Substitutions in a nanobody designed against HlyU

The target is the transcriptional activator HlyU from Paracoccaceae.

Target sequence: MSILSRLFGRRGGGIADAPEPERHGDYAIYPEPIAEKEGFRVAARIELEIDGETKSHRMIRADICTTHEAAVSLTLVKARQLIDQQGPRIFG

Starting nanobody (numbered sequentially, not by an antibody scheme): QVQLVESGGGLVQAGGSLTLSCVASGRTSSIHAMGWFRQAPGKEREFVAAINWFDGSTNYADSVKGRFTISRDDAKNTVYLQMNSLKPEETAVYYCAAARNDGILPEEKYYDYWGQGTQVTVSS

Folding the sequences together gives this model.
């Protein structure tokens, strides 16, 4: 279920638009599953603004889901865990 | 803008050991994972091992588990591959690779930077 549809109500994006990010504290999580022959690989772009600069990290996991929706859900779980465990260290 | 230089290759007898090193230089803060691939003559390049640069988690090809160990030295921007109980079929050029993502995945498409390789020859 998209929290953003409740906030914007009538926001219809083109199919080419990226999904709106999930927020986790000050972090933005952009689920970006990678299409593979066997399904969708768990992956995300994770961003944080620090002192006016946007830092970005590309999270990729071995997990492959049979549907895009399942991959998005698992991506969010894994991304929240990564942020909780490592914080800004993910930006190097 | 990242350079990787392998060293430590050479000739070793079957059953012997060898340690490979790979030193990263340049814009190394963008590296989130490093690893090793190998290519025997006439074969596709295959994954050997990788390590996440920050949390130290590792991934190994099944064929080397228990015999090879990947490790890192943050201070030297260096990754090592300790290879024990070497077999003649492990004769190959060994390539260091580095990724801007944290995946430590076995597919070479996820690695952004590559070394020139170092020859390992295992004699019977």
């Amino acid at each position: 279920m998209s929290i953003l549809s409740r906030l914007f109500g009538r926001r219809g994006g083109g199919i080419a638009d990226a999904p709106e990010p999930e927020r986790h504290g000050d972090y933005a999580i952009y689920p970006e599953p990678i299409a593979e022959k066997e399904g969708f690989r768990v992956a995300a772009r994770i961003e944080l603004e620090i002192d006016g600069e946007t830092k970005s990290h590309r999270m990729i996991r071995a997990d492959i889901c049979t549907t895009h929706e399942a991959a998005v859900s698992l991506t969010l779980v894994k991304a929240r865990q990564l942020i909780d465990q490592q914080g800004p260290r993910i930006f190097g | 803008q990242v350079q990787l230089v392998e060293s430590g290759g050479g000739l070793v007898q079957a059953g012997g050991s060898l340690t490979l090193s790979c030193v990263a230089s340049g814009r190394t803060s963008s590296i989130h994972a490093m690893g090793w691939f190998r290519q025997a003559p006439g074969k596709e390049r295959e994954f050997v091992a990788a390590i996440n640069w920050f949390d130290g988690s590792t991934n190994y090809a099944d064929s080397v588990k228990g015999r090879f160990t990947i490790s890192r030295d943050d201070a030297k921007n260096t990754v090592y591959l300790q290879m024990n109980s070497l077999k003649p079929e492990e004769t190959a050029v060994y390539y260091c690779a580095a990724a801007r993502n944290d995946g430590i995945l076995p597919e070479e498409k996820y690695y952004d930077y590559w070394g020139q390789g170092t020859q390992v020859t295992v004699s019977s």

All structures and outcomes described here come from computational prediction, and none has been measured in an assay.

1. According to the prediction, F54P makes the nanobody worse at holding the target. In the starting design, F54 of CDR2 rests against G92, the target's C-terminal residue. The proline variant cannot be placed reliably on the target, so its contacts are unknown. Proline has a much shorter reach than phenylalanine and restricts the backbone, and either property could account for the loss. The starting design remains the current lead.

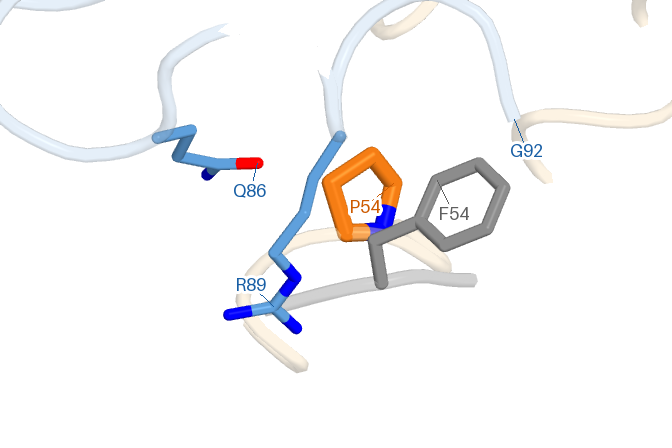
F54P near target Q86, R89 and G92, with the variant laid onto the earlier design's pose, the old side chain in gray, the new one in orange and target residues in blue. Each close-up shows one of several predicted models, with close polar atoms joined by dashes; the description keeps to bonds found in a majority of the models.

2. Judged against the current lead, K109N confers diminished predicted binding. K109, in CDR3, forms a salt bridge with E36 in a target loop. Asparagine is polar but shorter and uncharged, so it cannot reproduce that pairing, and the model finds no dependable arrangement for the complex. The positive charge opposite E36 probably helps to anchor CDR3, and K109 is retained.

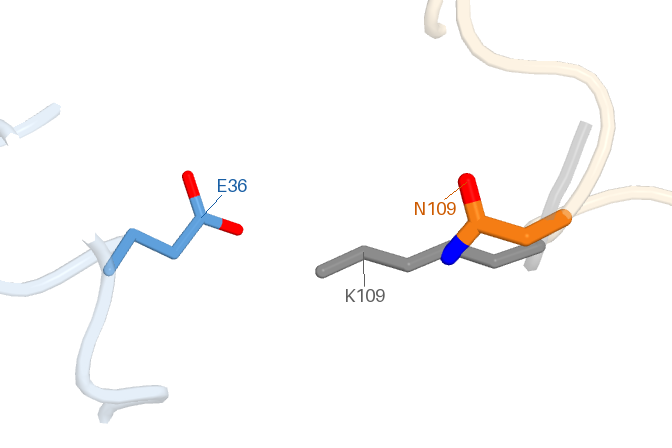
Close-up of K109N with target E36.

3. The G103Y variant looks, in the model, like a worse binder than the current lead. G103 of CDR3 only grazes I60, a strand residue of the target. An aromatic ring might in principle cover more of this hydrophobic side chain, but the position of the variant on the target becomes uncertain. There may be too little room for tyrosine, or the loop may need a backbone conformation that glycine adopts more easily. The substitution is not kept.

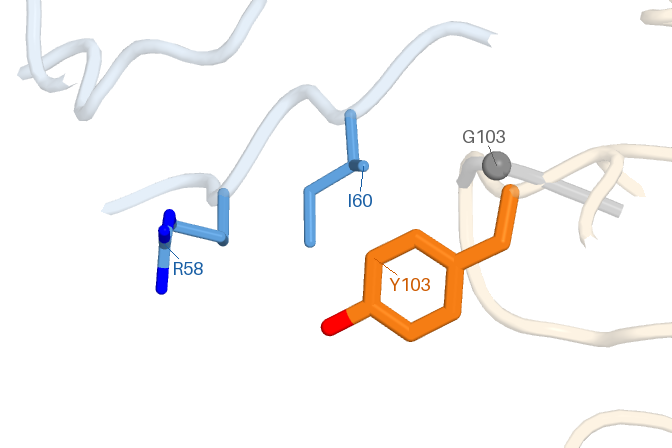
Close-up of G103Y with target R58 and I60.

4. The computed verdict on H32F is improved binding. H32, in CDR1, both lies against target H57 and hydrogen-bonds to it. Phenylalanine gives up the hydrogen bond while preserving the ring contact. Elsewhere, nanobody F54 gains a contact with target R89, and nanobody L105 loses its contact with target I60. The hydrogen bond thus appears dispensable, and a nonpolar ring may suit this site better, although the shifts elsewhere could also contribute. The H32F variant becomes the current lead.

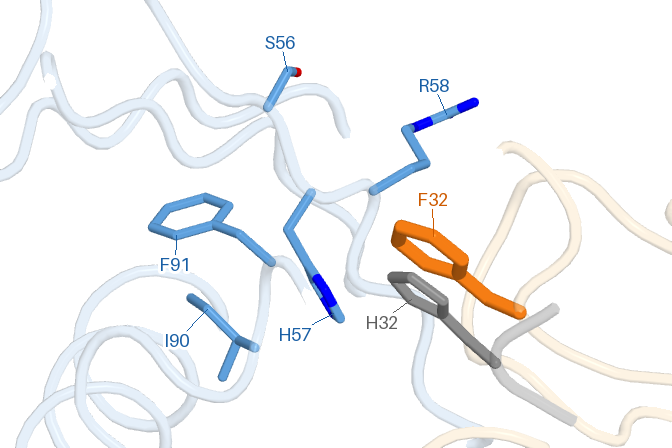
Close-up of H32F with target S56, H57, R58, I90 and F91.

5. F54L is predicted to make the nanobody better at holding the target. In the current lead, F54 lies against R89 and I90 in the target's C-terminal helix. Leucine keeps only the I90 contact, but F32 in CDR1 now reaches target I90, F91 and G92. A plausible reading is that the smaller, still hydrophobic side chain lets CDR1 settle against the end of the helix, so that the benefit arises largely at a neighboring residue. F54L is carried forward together with H32F.

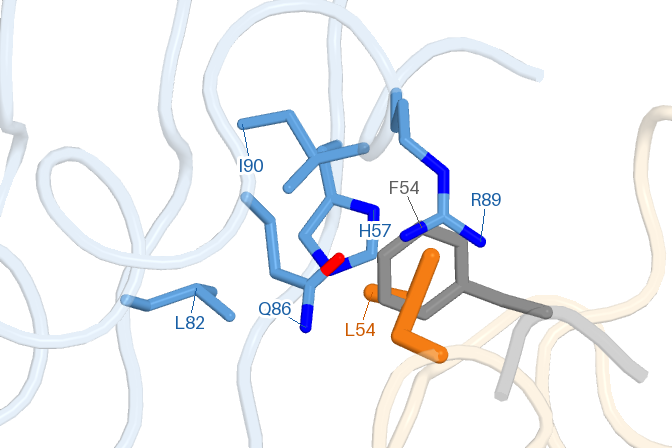
Close-up of F54L with target H57, L82, Q86, R89 and I90.

6. Relative to the current lead, L54R confers greatly diminished binding in the prediction. The nonpolar contact between L54 and target I90 is replaced by a hydrogen bond from the arginine to the backbone of target R89. Nanobody F32 also loses contact with target G92, and nanobody E107 comes close to the like-charged target E36. The new hydrogen bond seems poor compensation for the lost hydrophobic packing, and a positive charge near R89 may add a further cost. L54 is retained.

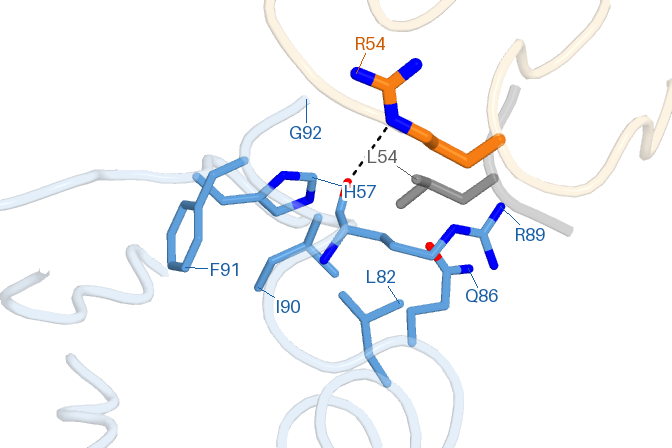
Close-up of L54R with target H57, L82, Q86, R89, I90, F91 and G92.

7. As modelled, the E107D variant looks like a worse binder than the current lead. E107 of CDR3 forms a salt bridge with R41 in a target loop, whereas D107 makes no consistent contact with the target. Aspartate carries the same charge but is one methylene group shorter, which probably leaves its carboxylate out of range. Reach appears to matter here as well as charge, and the glutamate stays.

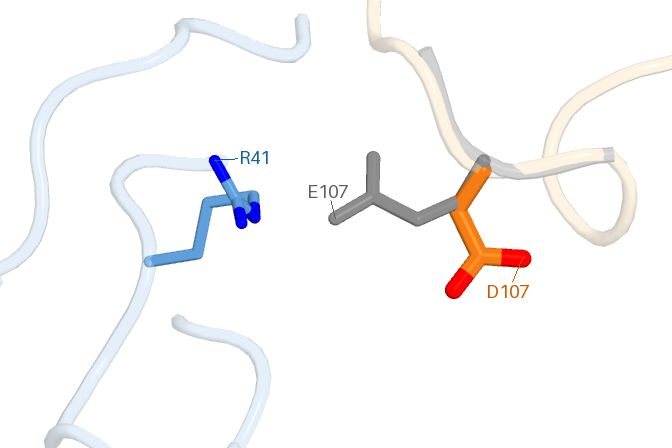
Close-up of E107D with target R41.

8. For F32W, the predicted verdict is essentially unchanged binding. Tryptophan touches the same target residues as phenylalanine, namely H57, I90, F91 and G92, and nanobody L54 picks up a contact with target R89. The site evidently accommodates a larger aromatic ring in the model, but the extra surface brings no clear benefit, perhaps because phenylalanine already covers the useful area. The current lead keeps F32.

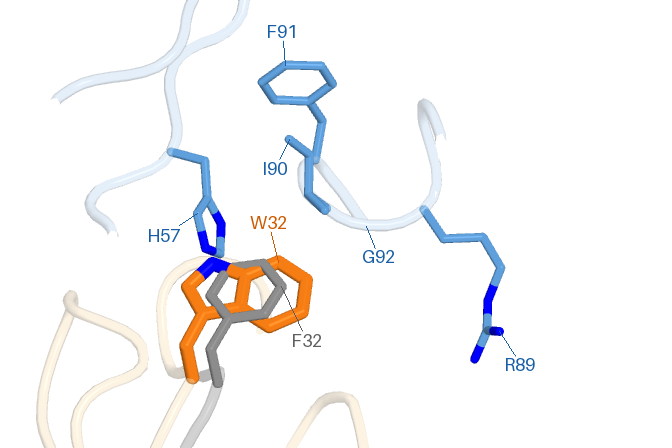
Close-up of F32W with target H57, R89, I90, F91 and G92.

9. According to the prediction, Y110Q makes the nanobody far worse at holding the target. Y110, in CDR3, has a dual role: it packs against target I34 and I60, and it hydrogen-bonds to target E36 and R41, the same residues that pair with nanobody K109 and E107. No trustworthy binding geometry emerges for the glutamine variant. Glutamine can form hydrogen bonds but lacks the broad, rigid ring, which suggests that polarity alone is insufficient where hydrophobic and charged target residues meet. Y110 is retained.

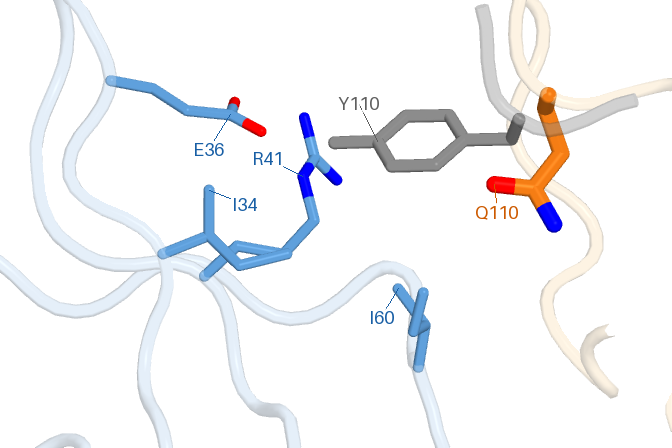
Close-up of Y110Q with target I34, E36, R41 and I60.

10. Judged against the current lead, G103R confers sharply diminished predicted binding. In place of the glycine that skims target I60, it introduces a long, positively charged side chain, and the model no longer settles on a placement for the nanobody. Repulsion from nearby target R58 is conceivable, but neutral tyrosine was also unfavorable at this position. Crowding or the loss of glycine's backbone freedom is therefore the more general explanation. The current lead is unchanged.

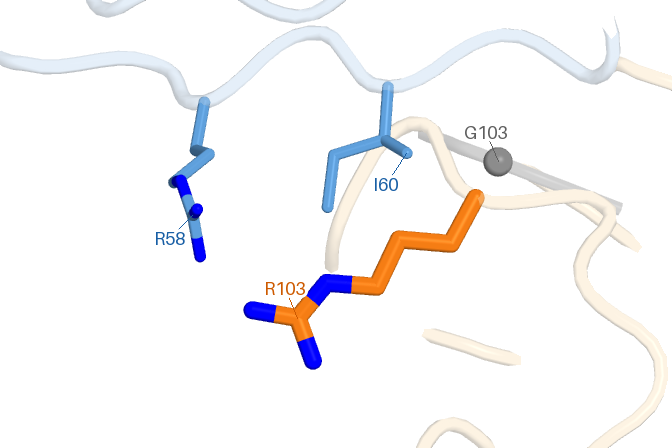
Close-up of G103R with target R58 and I60.

11. The D102T variant looks like a worse binder than the current lead in the prediction. D102 ties CDR3 to the target strand running from H57 to I60 and to the loop that follows. It lies against H57 and M59, hydrogen-bonds to H57 and to the backbone of I60, pairs backbone to backbone with R58, and forms a salt bridge with R61. Threonine keeps only the packing against H57. A new backbone hydrogen bond between nanobody G103 and target I60 apparently does not make up for the loss of the carboxylate and its polar network. D102 is retained.

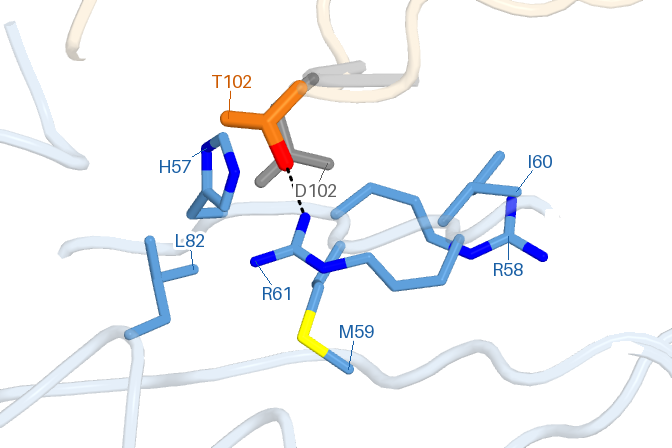
Close-up of D102T with target H57, R58, M59, I60, R61 and L82.

12. The computed verdict on L105K is greatly reduced binding. L105 of CDR3 sits against target R41 and A62, where it presumably makes nonpolar contact with the alanine and the aliphatic part of the arginine. The lysine variant has no well-defined position on the target. Exchanging a compact, branched side chain for a long, flexible one probably spoils the fit, and a positive charge beside R41 would be an additional liability. The leucine stays.

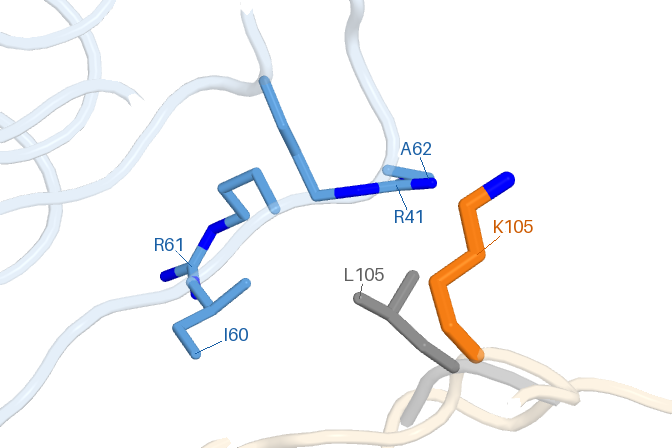
L105K near target R41, I60, R61 and A62, with the variant laid onto the earlier design's pose.

13. The model indicates that N101H makes the nanobody better at holding the target. N101, in CDR3, lies against R58 and I60 on the target strand, and histidine contacts the same residues. The contacts alone therefore do not explain the gain. The flat imidazole ring may cover these side chains more fully than the small amide does, but this is conjecture. N101H joins H32F and F54L in the current lead.

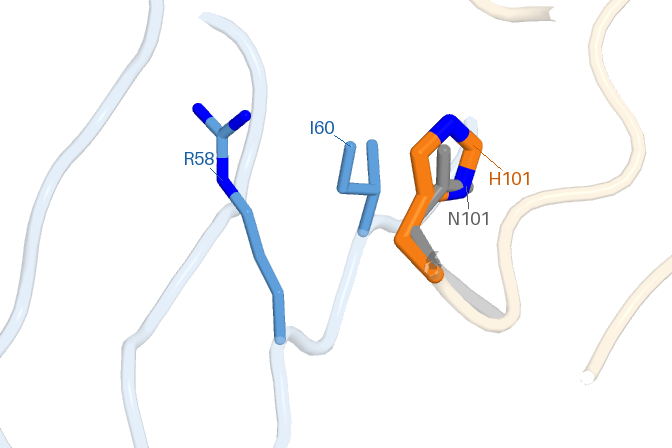
Close-up of N101H with target R58 and I60.

14. Compared with the current lead, L105Y is predicted to confer much diminished binding. The leucine that rests on target R41 and A62 gives way to a larger, rigid aromatic residue, and the modelled complex is too uncertain for contacts to be assigned. Because tyrosine is uncharged and, like lysine, is strongly disfavored, charge cannot be the whole explanation at this position. The two variants together point to a need for leucine's size and shape, and L105 is retained.

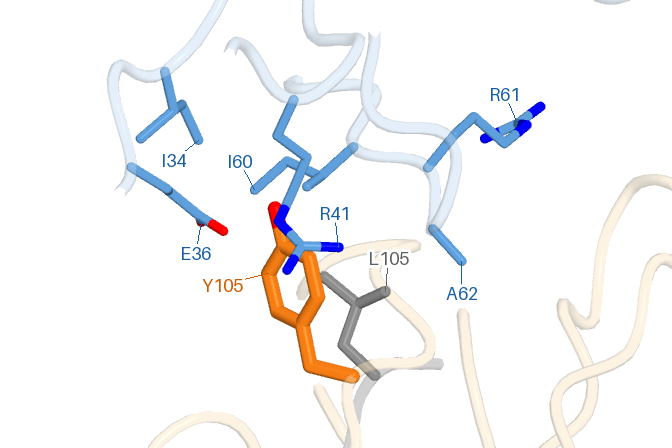
Close-up of L105Y with target I34, E36, R41, I60, R61 and A62.

15. In the prediction, the G103A variant looks like a far worse binder than the current lead. The added methyl group turns glycine's marginal contact with target I60 into real packing, and the backbone of nanobody L54 gains a hydrogen bond to target Q86. However, nanobody Y110 loses its contact with target I34. Even the smallest side chain may thus displace CDR3 or alter its conformation, so that a local gain in contact comes at the expense of the loop's overall fit. G103 is kept.

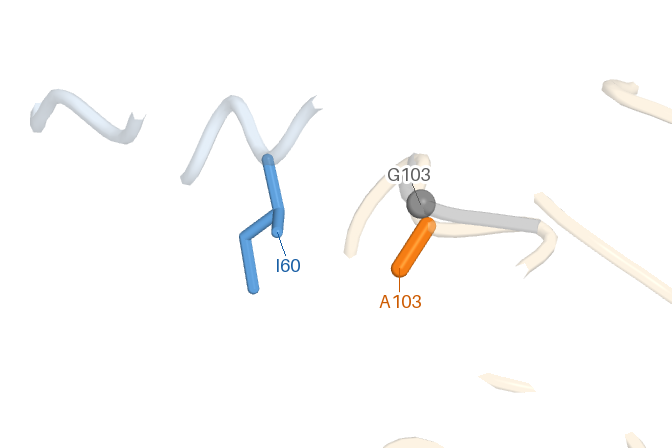
Close-up of G103A with target I60.

16. The modelled verdict on G103S is greatly reduced binding. Like alanine, serine makes closer contact with target I60 than glycine does, and nanobody Y110 again parts from target I34. The backbone hydrogen bond between nanobody D102 and target R58 is also lost. Tyrosine, arginine, alanine and serine differ widely in size and polarity, yet all are unfavorable here, and the small residues are no better tolerated than the large ones. This suggests that CDR3 depends on glycine itself, for its backbone freedom or its lack of a side chain. The substitution is not kept.

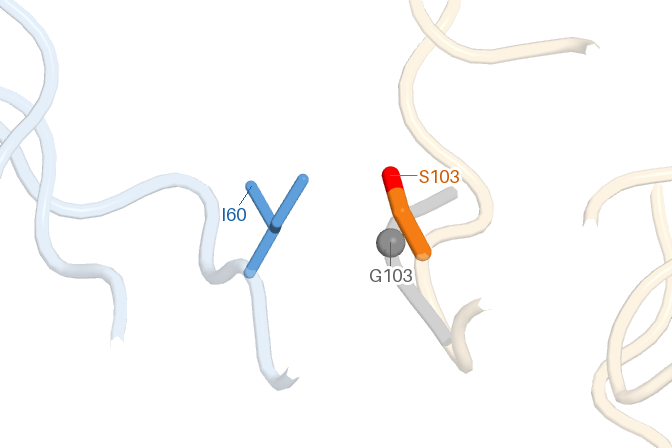
Close-up of G103S with target I60.

The best design overall is H32F/F54L/N101H. It is predicted to bind far better than the starting nanobody, although confidence in its modelled interface is only moderate.

Final nanobody: QVQLVESGGGLVQAGGSLTLSCVASGRTSSIFAMGWFRQAPGKEREFVAAINWLDGSTNYADSVKGRFTISRDDAKNTVYLQMNSLKPEETAVYYCAAARHDGILPEEKYYDYWGQGTQVTVSS

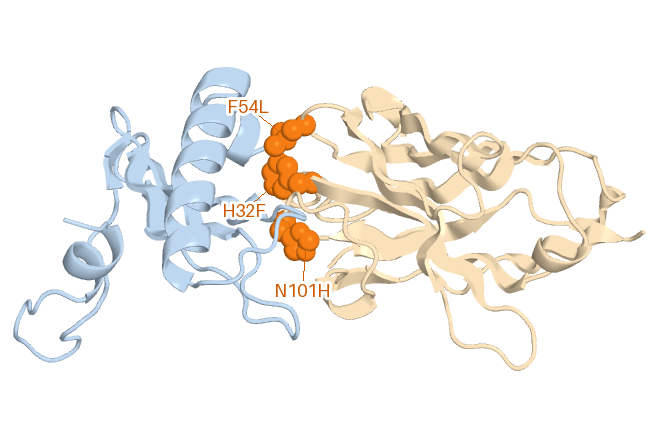
The whole final complex, with the target in pale blue, the nanobody in pale orange and the side chains that differ from the starting design as orange spheres.

The predictions favor a binder whose CDR3 follows the target strand from H57 to I60 and engages the loops beside it. At nanobody position 101, histidine is preferred to asparagine against target R58 and I60. Position 102 calls for aspartate, which hydrogen-bonds along the strand and pairs with target R61, and position 103 calls for glycine. Leucine at 105 fits against target R41 and A62. The charged target residues R41 and E36 are best met by long side chains of opposite charge, glutamate at 107 and lysine at 109, with tyrosine at 110 hydrogen-bonding to both while covering target I34 and I60.

Around the target's C-terminus, the predictions favor hydrophobic contact. Nanobody position 32 suits an aromatic ring against target H57, I90, F91 and G92, with phenylalanine and tryptophan about equal, and position 54 suits leucine against target I90. The predictions argue against proline or arginine at 54, any of the tested side chains at 103, lysine or tyrosine at 105, and glutamine in place of the ring at 110. They also disfavor shortening or neutralizing the salt-bridging residues, as in D102T, E107D and K109N.